# Tuning a minibinder against a But2 domain protein

The target is the ubiquitin 3 binding protein But2 C-terminal domain-containing protein from Xylariales.

Target sequence: MFRAGGMSRTAALSMLLAWTASAVPNVTVEPLVDSCASYPNYDDSTGQAGPWSAIADSTDTDVDGFGFVPVYASPVGDGARWGFITIPTKPPAKEVSMRCANGALQAQLDMRSLGIRWQDLVAAGTSNEAAFGFGFPDLPDPNRRLEPYAHVDLNGVRQPGVFVGSENVTTWGFNYQNNKEAGEYYFLRLLTPGSENPATGRPLNDGEFTGFIKIRD

Starting minibinder sequence: MKRFRVELEDIDIDELNLDPDGDYEFSFTIYVYPDDDDEDSLYVPVLVSVRDADTGKVNRFPQEVEVEVE

Folding the sequences together gives this model.
């Protein structure tokens, strides 16, 4: 068996659940052209944009403005090939550098024995728990492509920045972790329609809050 | 076609820092890298997902488990 957990029957309509765990601004999510030209500092001669940072944005928590750091899969021999891209609970000493190249959002990561490498970023899987990460295999659950978006407020004003998402969703759930070795951090999952917690039928996991991934030029 | 076995004792759950008195439902996703077919031993990607039965809180930990191809 390659994956535990399955598609849960989710017939419950949670109309009584208020979005009380979120302070996400009221914006319209508008797709940008899905190319590196939509990201800041695009260089037409290379077809690349960046490098720059991404930050947690509009979480209404102390992590707003924090850059991202990796949590690598547990070491086996010379290190891991995959993991989460996460928000720490304290300002990071060194956040990952990101870019767009070959039409893909990438992070510059220490791959241990392979050295420093640019790795494609994904929303890992098509399930309701698609994680912000790198190196996840497409089997058994294919990854979602990350795409650039604009946000437009209720007055029709385009907000500054480029926002990362997939399938017209730029809202991520931030899930607290307190691991023995990796410490405290938030892993992110994409909050697509039907991203309810299978144990509770509610939109968010216990203690989860919402926010955006914003490219900071 | 190669086969491999992942033993539960080889999967690390201590990293999740779970309450030993807690009531949890465990899920394991085992991934496949297409290029690993040619090895006599594999590093198998395993995502551990743990759900608190009382709250529905989800804790997740990515790891690799070294196994022998059978």
């Amino acid at each position: 068996m390659f994956r535990a957990g399955g598609m849960s029957r989710t017939a419950a309509l949670s109309m009584l659940l208020a979005w009380t765990a979120s302070a996400v601004p009221n914006v319209t999510v508008e797709p940008l052209v899905d190319s590196c030209a939509s990201y800041p500092n695009y260089d037409d001669s290379t077809g690349q944009a960046g490098p720059w940072s991404a930050i947690a944005d509009s979480t209404d928590t102390d992590v707003d403005g924090f850059g991202f750091v990796p949590v690598y899969a547990s070491p086996v021999g010379d290190g891991a090939r995959w993991g989460f891209i996460t928000i720490p609970t304290k300002p990071p000493a060194k956040e990952v550098s990101m870019r767009c190249a070959n039409g893909a959002l990438q992070a510059q990561l220490d791959m241990r024995s392979l050295g420093i490498r640019w790795q494609d970023l994904v929303a890992a899987g098509t399930s309701n728990e698609a994680a912000f990460g790198f190196g996840f295999p497409d089997l058994p659950d294919p990854n979602r492509r990350l795409e650039p978006y604009a946000h437009v407020d209720l007055n029709g004003v385009r907000q500054p920045g480029v926002f990362v998402g997939s399938e017209n969703v730029t809202t991520w759930g931030f899930n607290y972790q307190n691991n023995k070795e990796a410490g405290e951090y938030y892993f992110l999952r994409l909050l697509t329609p039907g991203s309810e917690n299978p144990a509770t039928g509610r939109p968010l996991n216990d203690g989860e809050f919402t926010g955006f991934i914003k490219i900071r030029d | 076609m190669k086969r491999f076995r992942v033993e539960l004792e080889d999967i690390d759950i201590d990293e999740l820092n779970l309450d030993p008195d807690g009531d949890y439902e465990f899920s394991f996703t085992i991934y496949v890298y297409p290029d690993d077919d040619d090895e006599d031993s594999l590093y198998v990607p395993v995502l551990v997902s743990v759900r608190d039965a009382d709250t529905g809180k989800v804790n997740r930990f990515p790891q690799e488990v070294e196994v022998e191809v059978e």

Every structure and outcome here is a computed prediction about the interface, not a laboratory measurement.

## Y43N, P45G and R51Y

The first mutant combines Y43N, P45G and R51Y in the binder's second strand, and is predicted to destabilize the complex. N43 gives up the tyrosine's contacts with target V76 and R81, while G45 only grazes target W82, where the proline rested. Y51 trades target A199 for N197, P198 and a hydrogen bond to E129, but the binder shifts position. The losses probably outweigh that gain, and the starting design remains the parent sequence.

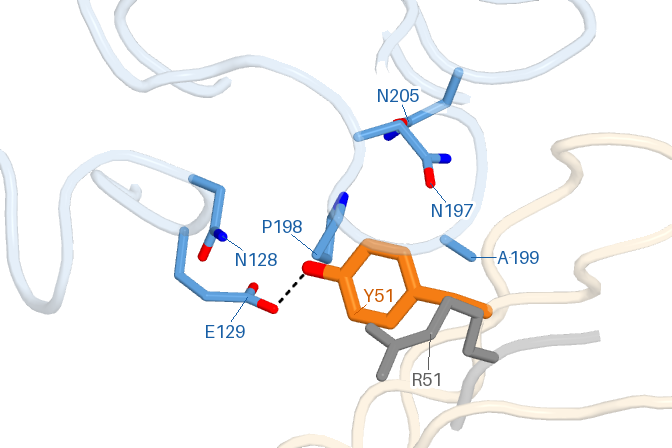
R51Y, with the old side chain in gray, the new one in orange, and target residues including E129, N197 and P198 in blue. Only one of the repeated predictions is pictured each time, with dashes for its possible hydrogen bonds; the text goes by what most predictions agree on, which may be fewer bonds.

## F61Y

With F61Y, in the third strand, the modelled interaction gets much weaker. F61 lies against target S74, whereas the tyrosine mutant cannot be placed on the target with confidence. The contacts do not explain why an added hydroxyl costs so much.

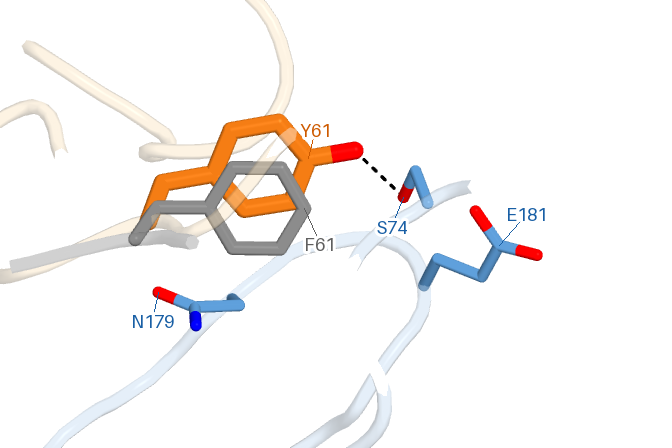
F61Y beside target S74, N179 and E181.

## I13F

The loop substitution I13F is predicted to destabilize the complex greatly. I13 has no consistent contact with the target, yet phenylalanine leaves the binding mode uncertain. The larger ring may disturb the binder's own loop.

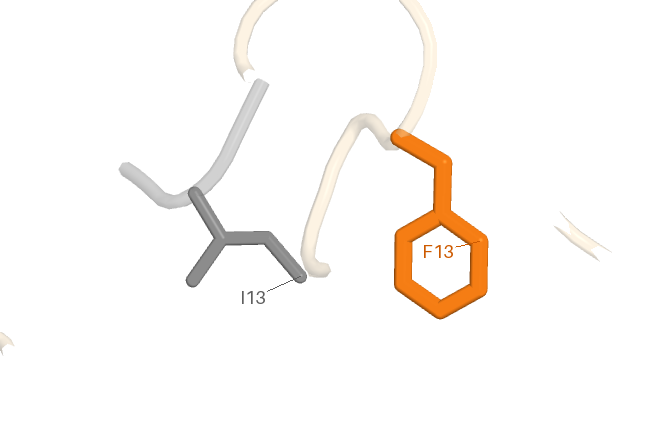
I13F laid onto the parent's pose, with no target residue near enough to draw.

## Y31W

Y31W makes the modelled interaction far weaker. In the parent sequence, this loop tyrosine sits against target W82, F136, P137 and P140. Tryptophan exchanges W82 for L139, and neighbouring binder V32 loses its backbone hydrogen bond to target L139. Binder Y33 and Y43 also lose contacts with target R81, suggesting that the bulkier ring displaces its surroundings.

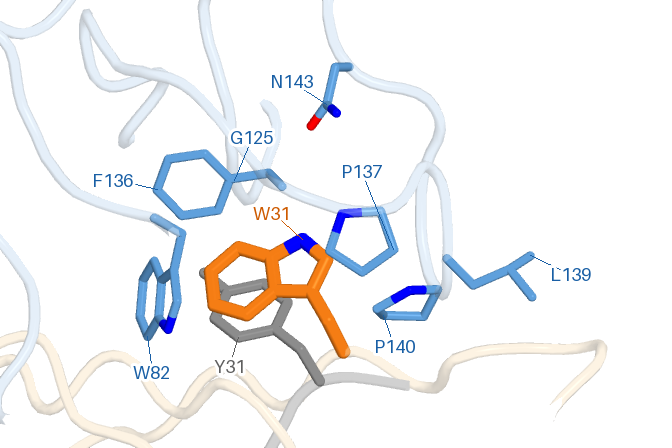
Y31W among target W82, F136, P137, L139 and P140.

## D36E and R60Y

Together, D36E and R60Y are predicted to destabilize the complex. Binder loop residue D36 forms a salt bridge with target R81, which the longer glutamate loses despite having the same charge. In the third strand, Y60 keeps the arginine's contacts with target F84 and F187 and hydrogen bonds to E129 and N205. The lost salt bridge is a plausible cause, though the pair does not isolate it.

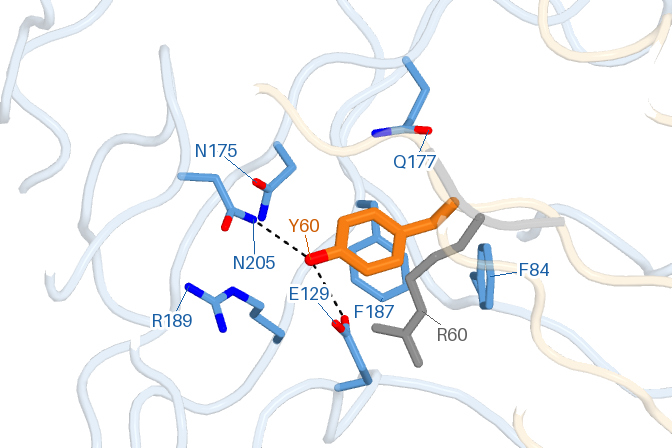
R60Y with target F84, E129, F187 and N205.

## Y31V

The modelled interaction weakens sharply with Y31V, and the binder has no reliable placement. A short, branched valine probably cannot reach across the target surface around F136 and P137 as tyrosine does.

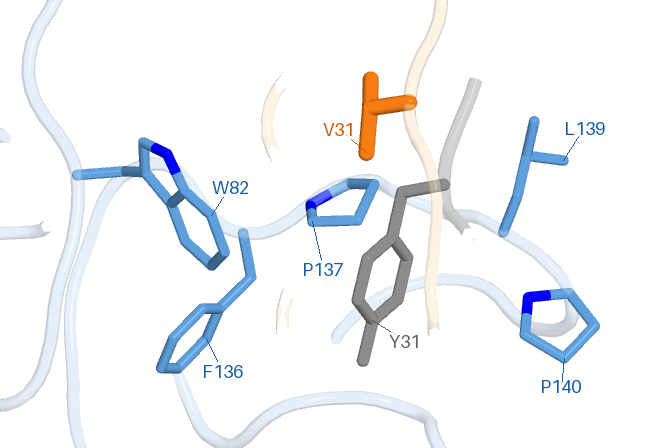
Y31V near target W82, F136, P137 and P140.

## F61L

F61L is predicted to destabilize the complex severely. Leucine loses the ring's contact with target S74, and the salt bridge from binder E64 to target R81 disappears, along with backbone hydrogen bonds from binder V32 and Y43. Keeping this position hydrophobic is apparently not enough.

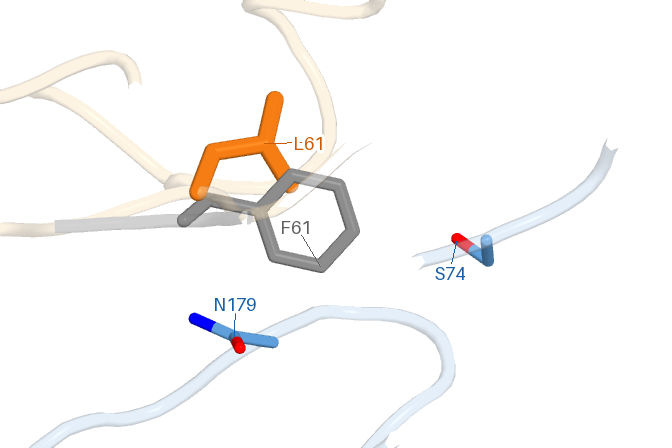
F61L next to target S74 and N179.

## L16S and Q63N

Pairing L16S with Q63N leaves the modelled interaction much weaker. Binder loop residue L16 only brushes target N178 and N179, and third-strand Q63 is just as loosely associated with target A73, S74 and W82. Even so, the mutant's position becomes uncertain. Either residue might support the binder's shape, but the contacts offer no explanation.

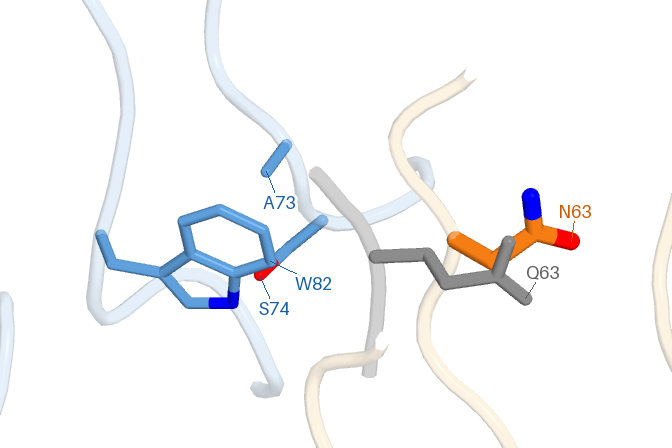
Q63N alongside target A73, S74 and W82.

## D14H, R51Q and E64A

The mutant carrying D14H, R51Q and E64A is predicted to destabilize the complex strongly. Binder loop position 14 stays at the fringe of target K180, while Q51 keeps target A199 and adds a hydrogen bond to N197. A64 bonds to target S74 through its backbone but loses the glutamate's salt bridge to target R81 and hydrogen bond to W82. Removing that carboxylate may be the main cost.

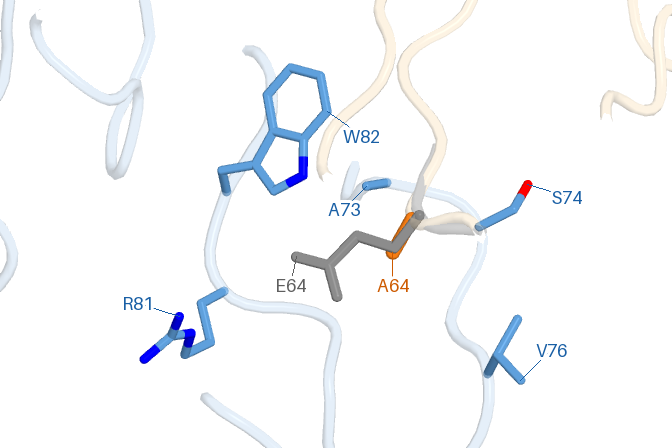
E64A with target S74, R81 and W82.

## L47F, R51Y and F61E

With L47F, R51Y and F61E, the modelled interaction gets stronger. In the second strand, L47 touches only target F84, whereas F47 also reaches E129, A131, F136 and F187. A broad ring seems well suited to this largely aromatic patch. Y51 moves from target A199 to P198 and hydrogen bonds to N128, and E61 lies against target N179 instead of S74.

F47 offers the most obvious explanation, but no mutant tests it alone. All three substitutions enter the parent sequence.

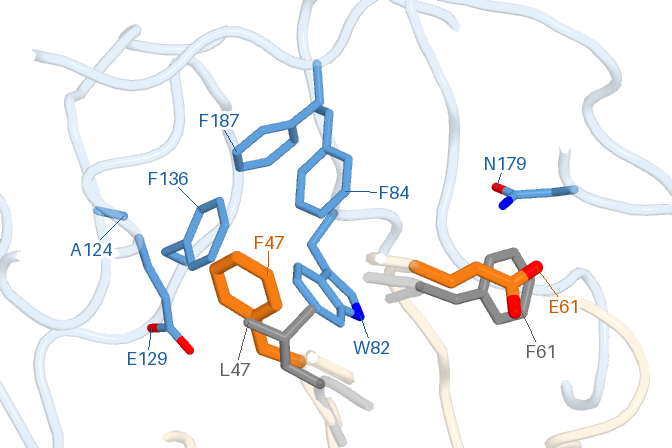
L47F and F61E with target F84, E129, F136, N179 and F187.

## V58G

On this new parent, V58G is predicted to destabilize the complex markedly. The third-strand valine rests against target N205, and its backbone hydrogen bonds to target Q177. Glycine retains only glancing contacts. Removing a side chain can thus cost a backbone bond too, perhaps because glycine makes the strand more flexible.

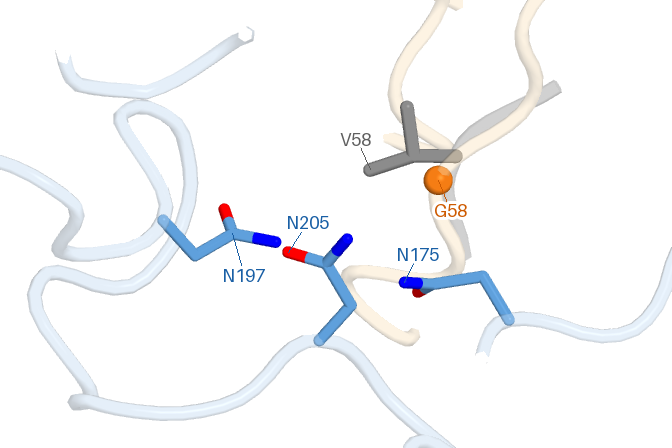
V58G near target N175, N197 and N205.

## S27K and R60Y

S27K and R60Y together are predicted to stabilize the complex. In the first strand, S27 hardly reaches target E129, but the longer, positive lysine forms a salt bridge with it and hydrogen bonds to target T126. Y60 stays against target F84 and F187, hydrogen bonds to N205, and removes a positive charge from beside target R189.

Both are carried forward. R60Y was also part of an unfavorable pair with D36E, so the partner substitution or the changed parent probably matters.

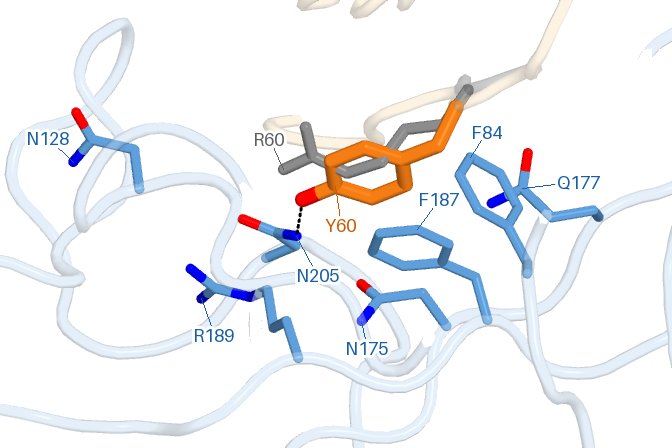
R60Y surrounded by target F84, N175, F187, R189 and N205.

## D36Y, Y51E and P62D

The modelled interaction gets weaker with D36Y, Y51E and P62D. Y36 loses the salt bridge to target R81, while E51 trades contact with target P198 for hydrogen bonds to N197 and A199. In the third strand, D62 gains a backbone bond to target S74 but loses V71 and G83, and puts a charge against target W82 and F84. Both that mismatch and the missing salt bridge could contribute.

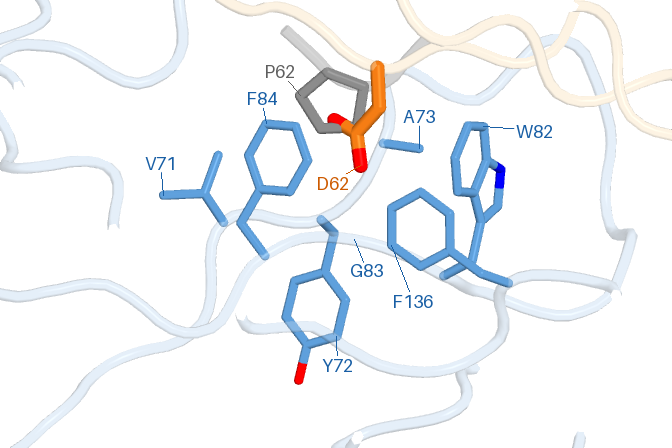
P62D among target V71, A73, W82, G83 and F84.

## N17Q and Y43F

N17Q with Y43F leaves the predicted stability essentially unchanged. Binder loop residue Q17 preserves the hydrogen bond to the backbone of target N178 and adds contact with N179 and K180. F43 loses a backbone hydrogen bond to target R81 but touches G77. These conservative changes may balance out, and neither is kept.

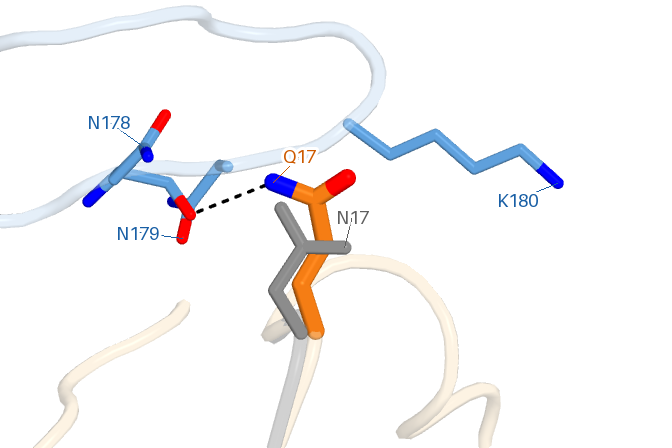
N17Q beside target N178, N179 and K180.

## E15A, Y31F and N59L

Combining E15A, Y31F and N59L is predicted to destabilize the complex greatly, leaving no dependable binding mode. In the parent, E15 hydrogen bonds to the target loop from K180 to A182, Y31 covers target F136, P137, L139 and P140, and N59 skims target Q177. Losing the glutamate could loosen its hold on that loop, but the three effects cannot be separated.

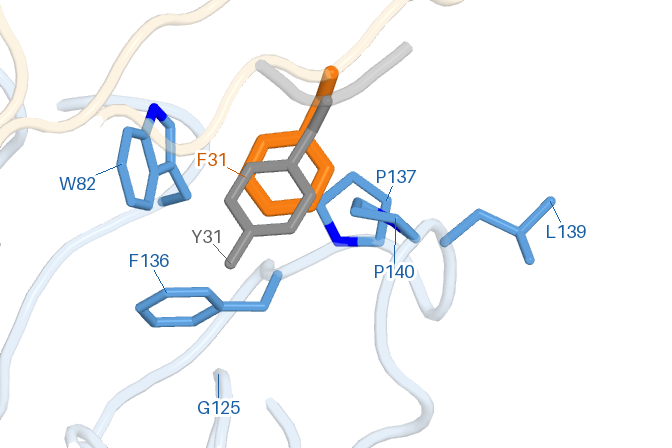
Y31F laid onto the parent's pose, near target F136, P137, L139 and P140.

## N59A

N59A alone makes the modelled interaction much weaker. Although this third-strand asparagine has only marginal contact with target Q177, the alanine mutant cannot be positioned reliably. N59 may help maintain the binder's local structure, which would also implicate N59L in the previous result.

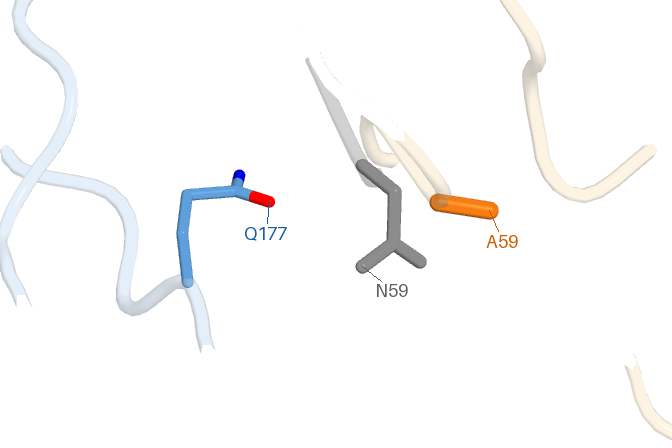
N59A next to target Q177.

## Y31K

Y31K is predicted to stabilize the complex. Lysine keeps the tyrosine's contacts with target F136, P137 and L139, gives up P140, and adds hydrogen bonds to the backbone of target P137 and D141. Nearby, binder T29 gains target E129 and F136.

Lysine's slender carbon chain probably supplies the nonpolar contact while its amine reaches backbone carbonyls, a combination that tryptophan, valine and phenylalanine lack. Y31K joins the parent sequence.

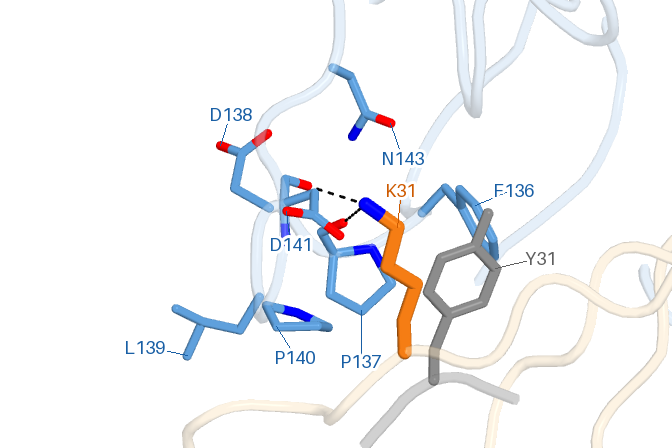
Y31K with target F136, P137, L139 and D141.

## Q63T and E64F

With Q63T and E64F, the modelled interaction becomes far weaker. Locally, T63 keeps the backbone hydrogen bond to target W82, while F64 retains target V76 and gains W82 but loses the backbone bond to S74. Farther away, binder T29 and K31 lose target F136, and K31 loses its bond to target P137. Accommodating the new ring may pull the binder off that loop. Neither substitution is kept.

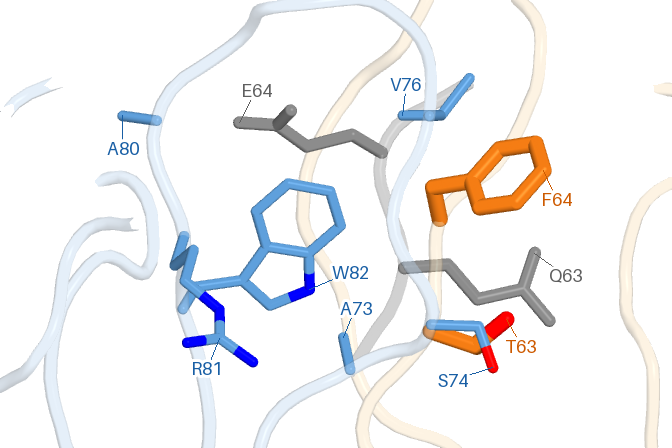
E64F and Q63T near target S74, V76, R81 and W82.

## The design with S27K, Y31K, L47F, R51Y, R60Y and F61E

The best design is the parent sequence established by Y31K, and its modelled interaction is much stronger than that of the starting design.

Final sequence: MKRFRVELEDIDIDELNLDPDGDYEFKFTIKVYPDDDDEDSLYVPVFVSVYDADTGKVNYEPQEVEVEVE

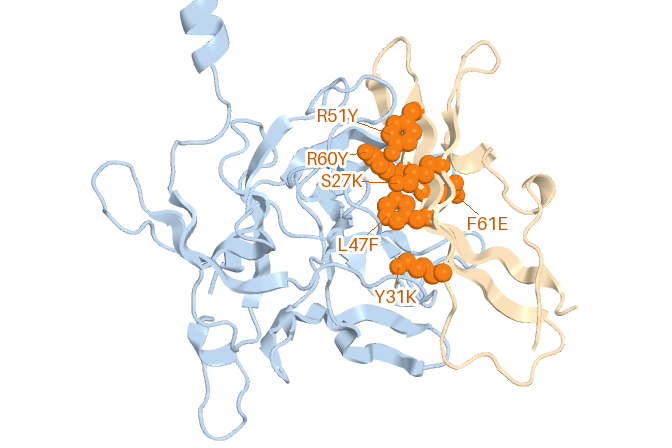
The whole final complex, with the target in pale blue, the binder in pale orange, and side chains that differ from the start as orange spheres.

## What this target wants from a binder

The predictions favor aromatic side chains at binder positions 47 and 60, against target F84 and F187, with prolines at 45 and 62 beside target W82. Around this center, they favor lysines at binder positions 27 and 31. In the final design, K27 hydrogen bonds to target T126 and N128, and K31 to the backbone of target P137 and D141. Binder Y51 covers target N197 to A199, and E61 hydrogen bonds to target S74. Of the retained substitutions, only Y31K is tested alone.

The best models also preserve acidic residues at the edges: binder E15 at the target's K180 loop, D36 opposite target R81, and E64 beside target S74 and V76. Backbone hydrogen bonds run along the binder's third strand, where V58 and N59 appear worth keeping.

The predictions argue against tryptophan or valine at binder position 31, glycine at 58 and, in the starting context, tyrosine or leucine at 61. They also caution against treating residues with little target contact, such as binder I13 and N59, as free to change.